Q: The target is a bacterial HicB family antitoxin, from a toxin-antitoxin system.

Target sequence: MNTMTLDGFTAIITYDPDKDWFRGVIQGLNGTADFHGRSPEELRREFKASLDFFRAMCEKHGRPVRKPASGKFMVLMSPELHELAATAAQAEGTSLNALVERAIRHELSGH

Starting nanobody, numbered sequentially along the chain: QVQLVETGGGLVQAGGSLRLSCAASGNNFRDLAFGWYRQAPGKQRELVAAILSSGSTFYADSVQGRFTISRDNAKNAVYLQMNSLTPEDTAVYFCNAIGTRGKDISKAKEYWGQGTQVTVSS

The two are predicted to dock like this:
Amino acid sequence: MNTMTLDGFTAIITYDPDKDWFRGVIQGLNGTADFHGRSPEELRREFKASLDFFRAMCEKHGRPVRKPASGKFMVLMSPELHELAATAAQAEGTSLNALVERAIRHELSGH
Amino acid sequence: QVQLVETGGGLVQAGGSLRLSCAASGNNFRDLAFGWYRQAPGKQRELVAAILSSGSTFYADSVQGRFTISRDNAKNAVYLQMNSLTPEDTAVYFCNAIGTRGKDISKAKEYWGQGTQVTVSS
Repeated sequence: MNTMTLDGFTAIITYDPDKDWFRGVIQGLNGTADFHGRSPEELRREFKASLDFFRAMCEKHGRPVRKPASGKFMVLMSPELHELAATAAQAEGTSLNALVERAIRHELSGH
Repeated sequence: QVQLVETGGGLVQAGGSLRLSCAASGNNFRDLAFGWYRQAPGKQRELVAAILSSGSTFYADSVQGRFTISRDNAKNAVYLQMNSLTPEDTAVYFCNAIGTRGKDISKAKEYWGQGTQVTVSS
């Protein structure tokens, strides 16, 4: 997967065969923004222009730039892993939710 | 100064389409970024779509894949094609313009149209 980063935002870069150029789509915004270019230098410039515009408009109108996460999501896992995790949480005197959150924090902080 | 006039609003059944137009008069159309905003009764005005002078676009999640913004520099016009409309799209739609060549877009002068009503019946 081809990506480009700027100011903590990631854009996914794909080739557009109809236009013979590359398209970037910025991830994590409160919406969808794109940009285009025929070289890495042009893509970075257009990425910055698109991101700067969106952030400025959000600031000007008092709106969040990033899509807020709800803090809720579904995780699908094997029944065996689910049972092991539930048992471990019980043994620790914590909830399965707390165990999962701790595991995710550990994975993100150690790497 | 820039003046903006929206047209193309109206009443449409759910699943239908409308095309909004924004005619811009004034100087330096090519240097402006344009946006379509909408405001439903009792709600804050929200950015629906934007198009920069470069042609780069932005879409709110609620309209992604259904709405398309475009600009025609020769006609000094901006368009919003709205497909697969739902009653939740009912609002007054405003055309907006802002200069993007300055260093501080947050302080740039914005220009607004008077708005056009879009009503989507179920």

A: The structures and binding effects that follow are a model's predictions, plausible estimates rather than measurements.

Q: What does T57G/F58M/S106P do to the starting nanobody?

A: It gives a better predicted binder, which becomes the parent. In CDR2, F58 lies against target G31 and F54, whereas M58 reaches target A33, F53, F54 and M57. Flexible methionine may fit this hydrophobic patch more closely, though no swap is tested alone. G57 gives up threonine's side-chain hydrogen bond to target D34 but keeps the backbone bonds. In CDR3, P106 still meets target E59 but loses a backbone bond to K60.

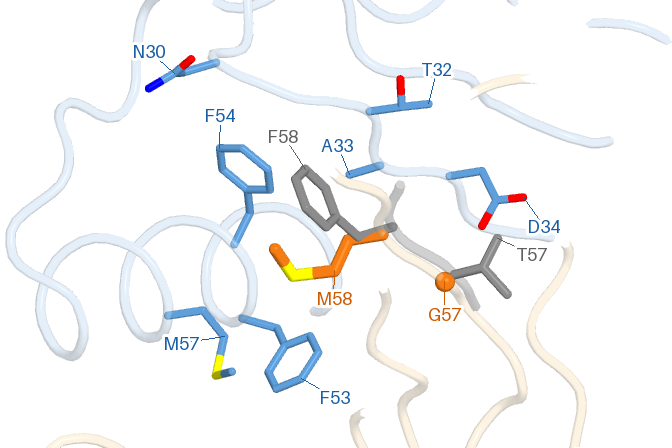
F58M and T57G near target D34, F53, F54 and M57, with old side chains gray, new ones orange and target residues blue. Throughout, dashed lines are the polar contacts of just the one model drawn; only those that persist from model to model count as bonds in the text.

Q: How does I105V/P106T/E110Q in CDR3 compare?

A: Predicted binding is weaker, so the parent stays. V105 adds contacts with target F53, M57 and K60, and T106 still meets target E59. Neutral Q110, however, cannot keep glutamate's salt bridge to target K60, a loss that may outweigh those gains.

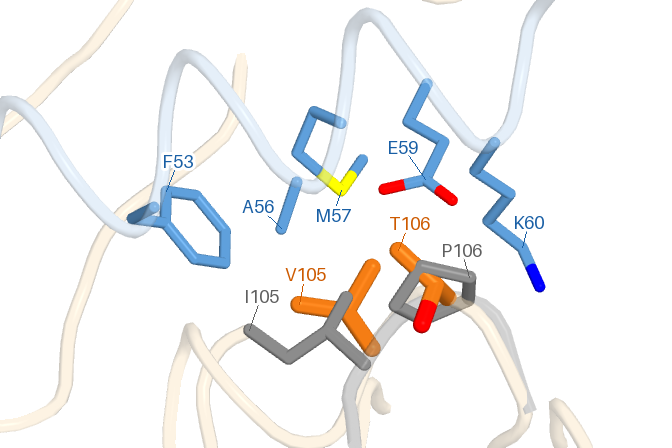
I105V and P106T beside target F53, A56, M57, E59 and K60.

Q: What about S56Q/I98L/P106S?

A: This is a far poorer predicted binder, with no reliable placement on the target. In the parent, S56 rests on target F35, I98 on target M57 and P106 on target E59. The starting nanobody accommodates serine at 106, so suspicion falls more on the other swaps, perhaps on the longer glutamine crowding the target's strand.

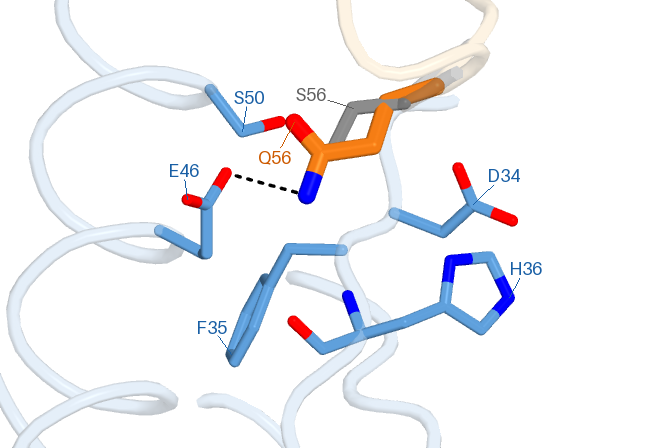
S56Q near target D34, F35 and H36.

Q: And A33P/L52N/R101G?

A: Predicted binding is stronger, and all three swaps carry forward. P33 in CDR1 and N52 in CDR2 both keep their contact with target F53, although N52 loses leucine's contact with target A49. Position 101 has no lasting contact before or after. Binder S56 gains a hydrogen bond to the backbone of target D34. Proline may steady its loop, but the cause remains uncertain.

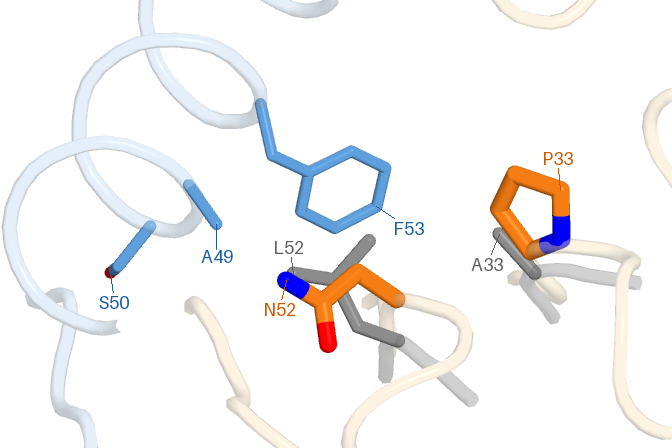
L52N and A33P beside target A49, S50 and F53.

Q: What happens with I98M/P106I/E110K?

A: The variant is a much poorer predicted binder and is dropped. M98 still touches target M57, but I106 loses proline's hold on target E59 and K60, and K110 loses the salt bridge to K60. Putting a positive charge near that lysine plausibly pushes CDR3 away.

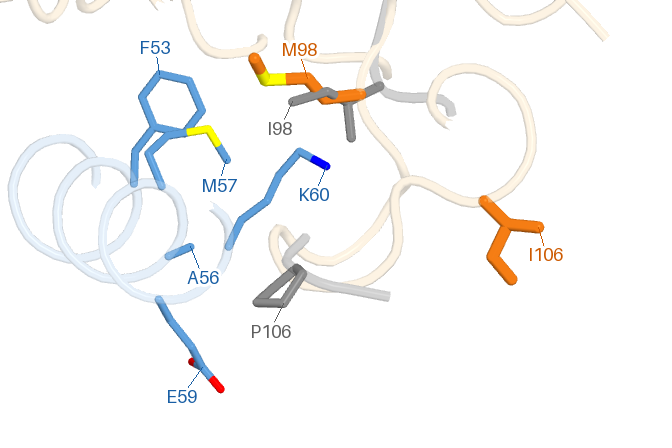
I98M and P106I near target M57, E59 and K60.

Q: How does S53T/S56G in CDR2 fare?

A: It makes a better predicted binder and is the new parent. Neither serine nor threonine at 53 holds a steady contact. S56 bonds to the backbone of target D34 and rests on F35, while G56 only grazes target D34, F35 and F53. These contacts do not explain the gain; glycine may let the loop turn more comfortably.

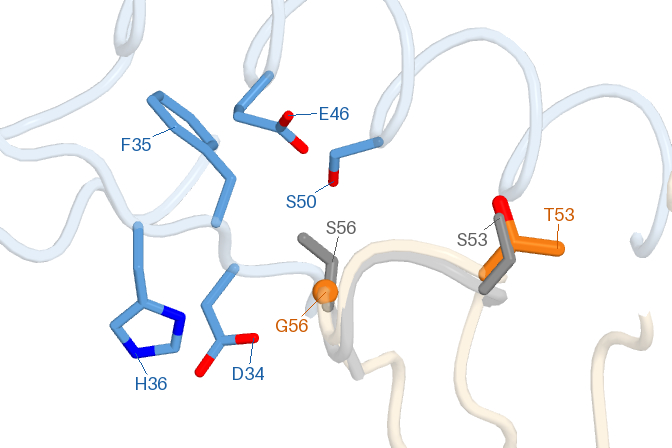
S56G and S53T near target D34, F35 and H36.

Q: What comes of A50G/N52P/G56M?

A: Predicted binding is far weaker, and the complex has no dependable arrangement. The parent's A50 and N52 both lie against target F53. Glycine removes a methyl group there, proline constrains the backbone, and methionine adds bulk at 56. Any of these could unsettle CDR2.

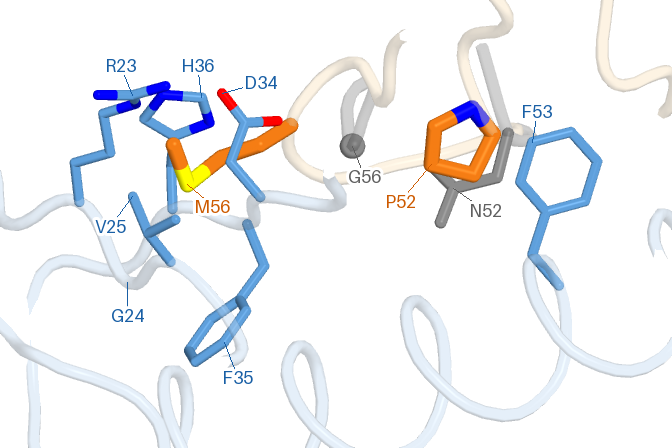
G56M and N52P, with the variant laid onto the parent's pose, near target D34, F35 and F53.

Q: And A50L/G56S/Y59F?

A: This is a much poorer predicted binder, without a trustworthy pose. Earlier parents carry S56, which makes the other swaps likelier causes. Leucine may be too large where A50 meets target F53. The parent's Y59 lies against target T32 and pairs with its backbone; phenylalanine removes only the hydroxyl.

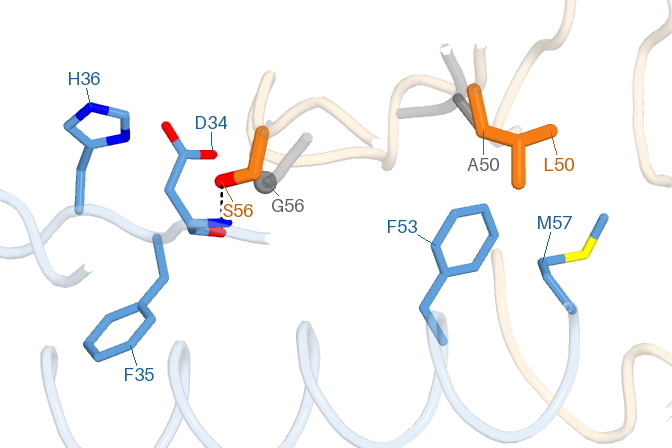
G56S and A50L near target D34, F35, F53 and M57.

Q: What does I51F/G57L/Y59E do?

A: Predicted binding becomes much weaker. Position 51 still only brushes target F53, and the backbone bonds from 57 and 59 to target D34 and T32 survive. But E59 lacks tyrosine's packing against target T32, binder Q64 also leaves T32, and binder L47 leaves target H61. Despite new contacts with target G31 and K60, backbone pairing seems insufficient without the surrounding packing.

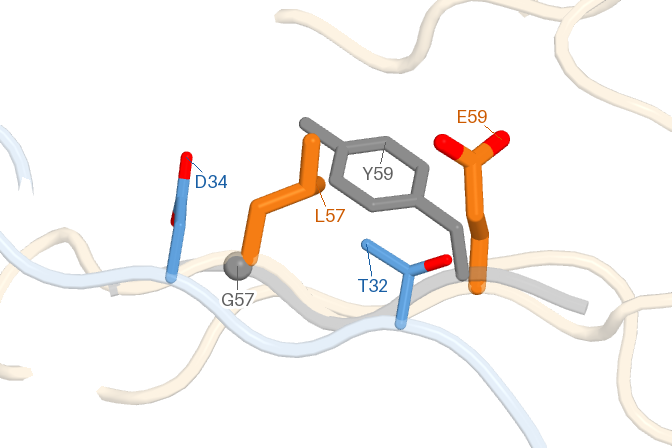
G57L and Y59E beside target T32 and D34.

Q: How about G56F/P106I?

A: The result is a far poorer predicted binder whose position is uncertain. A large ring replaces the glycine beside target D34 and F35, and isoleucine replaces the proline against target E59 and K60. Crowding in CDR2 and a looser CDR3 are both plausible.

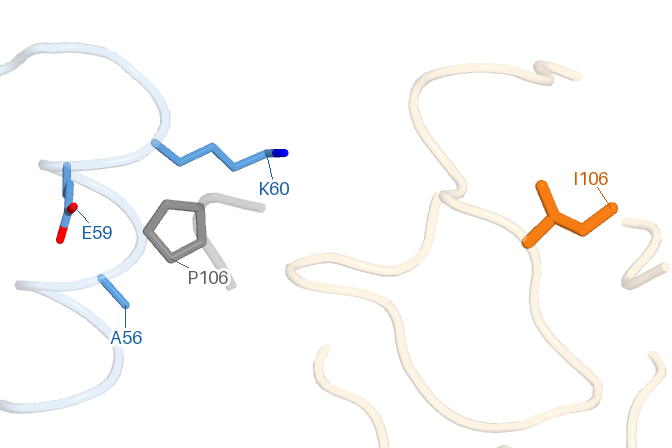
P106I, with the variant laid onto the parent's pose, near target A56, E59 and K60.

Q: What is the effect of A50P/Y59N/I105Y?

A: Much weaker binding is predicted, with no settled pose. Proline may distort the strand that holds A50 against target F53, asparagine removes the ring beside target T32, and tyrosine adds bulk where I105 meets target F53 and A56. Their effects cannot be separated.

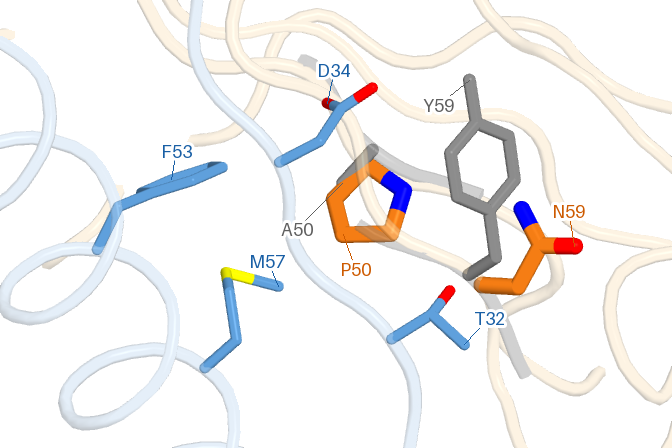
Y59N and A50P near target T32, D34, F53 and M57.

Q: And I51W/M58I?

A: It is a far poorer predicted binder. I58 touches the same target residues as methionine, and W51, like isoleucine, hardly reaches target F53. Binder P106 loses target K60, while hydrogen bonds form to target G31 and H36. The contacts explain little; tryptophan's bulk or isoleucine's branching may strain CDR2.

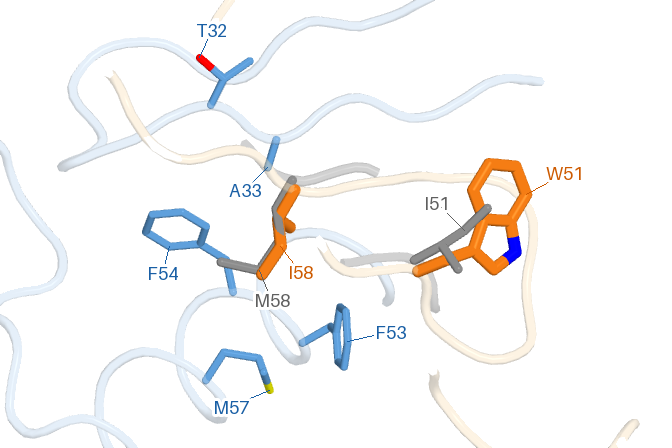
M58I and I51W near target A33, F53, F54 and M57.

Q: What about G56M/P106Q/E110W?

A: Predicted binding is far weaker, and no convincing pose emerges. The swaps enlarge position 56, remove the proline against target E59 and K60, and eliminate the salt bridge to K60. Disturbing both loops at once may leave too little to orient the nanobody.

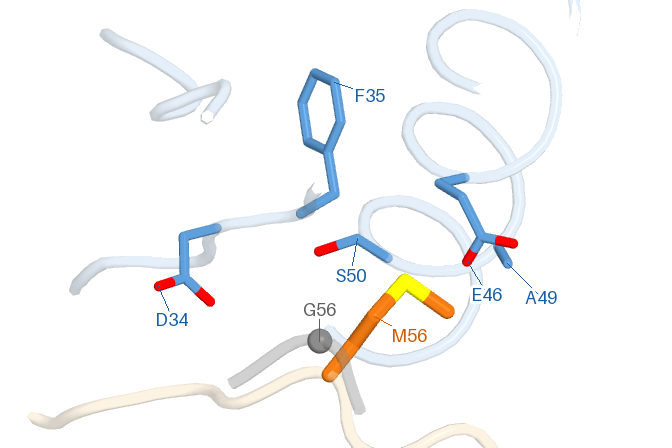
G56M near target D34, F35, E46 and S50.

Q: How does I98L/K109I compare?

A: Predicted binding is about the same, so the parent stays. I98 rests on target M57, while L98 only skims M57 and K60. Position 109 makes no steady contact either way. Leucine's apparent tolerance here suggests that S56Q matters more in the earlier S56Q/I98L/P106S variant.

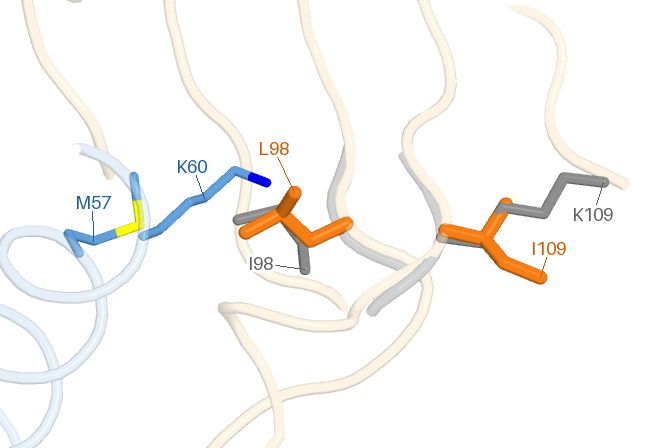
I98L and K109I with target M57 and K60.

Q: What does S54L/G55A do?

A: It yields a poorer predicted binder and is not kept. S54 hydrogen-bonds to target E46, whereas L54 merely lies against target E46 and A49. A carboxylate probably suits a hydroxyl better than a hydrocarbon. A55 grazes target H36 as glycine does, but could also hinder the turn.

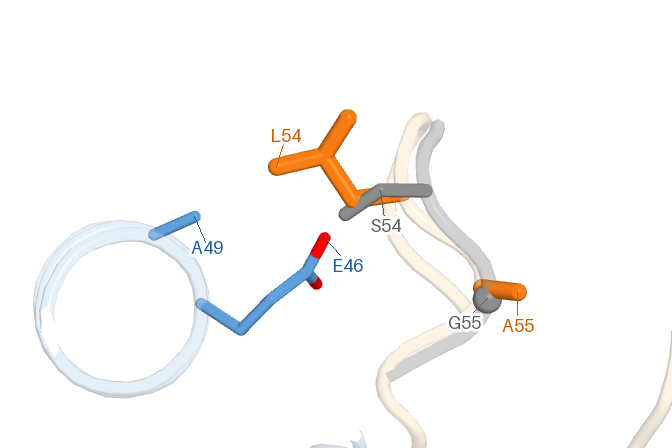
S54L and G55A beside target E46 and A49.

Q: And A50K/I51M/I105T?

A: This is a much poorer predicted binder, with no reliable docking arrangement. Lysine brings length and charge to A50's place against target F53, threonine adds polarity at I105's contact with target F53 and A56, and methionine alters the marginal contact at 51. The hydrophobic patch probably disfavors the two polar swaps.

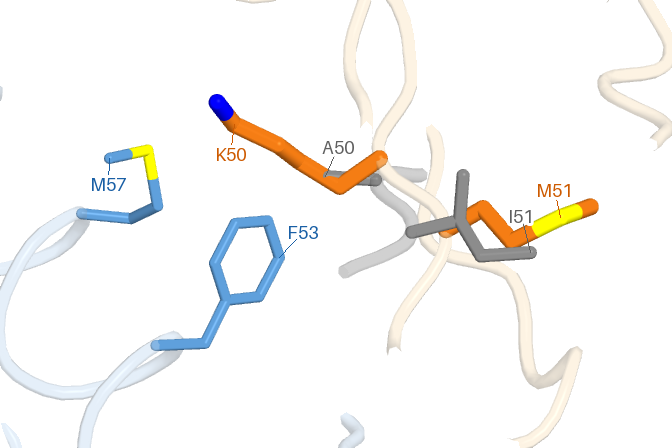
A50K and I51M near target F53 and M57.

Q: Which design is best overall?

A: The parent reached with S53T/S56G, a far better predicted binder than the start, with a confidently modelled interface. It carries A33P/L52N/S53T/S56G/T57G/F58M/R101G/S106P.

Final sequence: QVQLVETGGGLVQAGGSLRLSCAASGNNFRDLPFGWYRQAPGKQRELVAAINTSGGGMYADSVQGRFTISRDNAKNAVYLQMNSLTPEDTAVYFCNAIGTGGKDIPKAKEYWGQGTQVTVSS

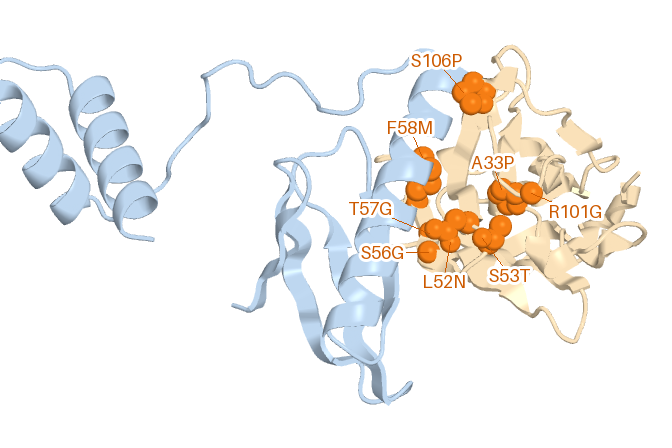
The final complex, with the target pale blue, the binder pale orange and side chains differing from the start as orange spheres.

Q: What does this target want from a binder?

A: The predictions favor close packing on the helix bearing target F53, F54 and M57. Binder P33, A50, N52 and I105 surround F53, flexible M58 spans the patch, and hydrophobic L47 and I98 cover M57.

Alongside, they favor backbone pairing of binder G57 and Y59 with target D34 and T32, with tyrosine's ring against T32. At the edges, the preferred design offers a hydroxyl at 54 for target E46, Y37 for target H61, proline at 106 against target E59 and K60, and acidic D61 and E110 for target K67 and K60.

They disfavor replacing A50, placing aromatics at 51, going larger than serine at 56, and removing the negative charge at 110. Since every variant combines swaps, these preferences are inferences from patterns.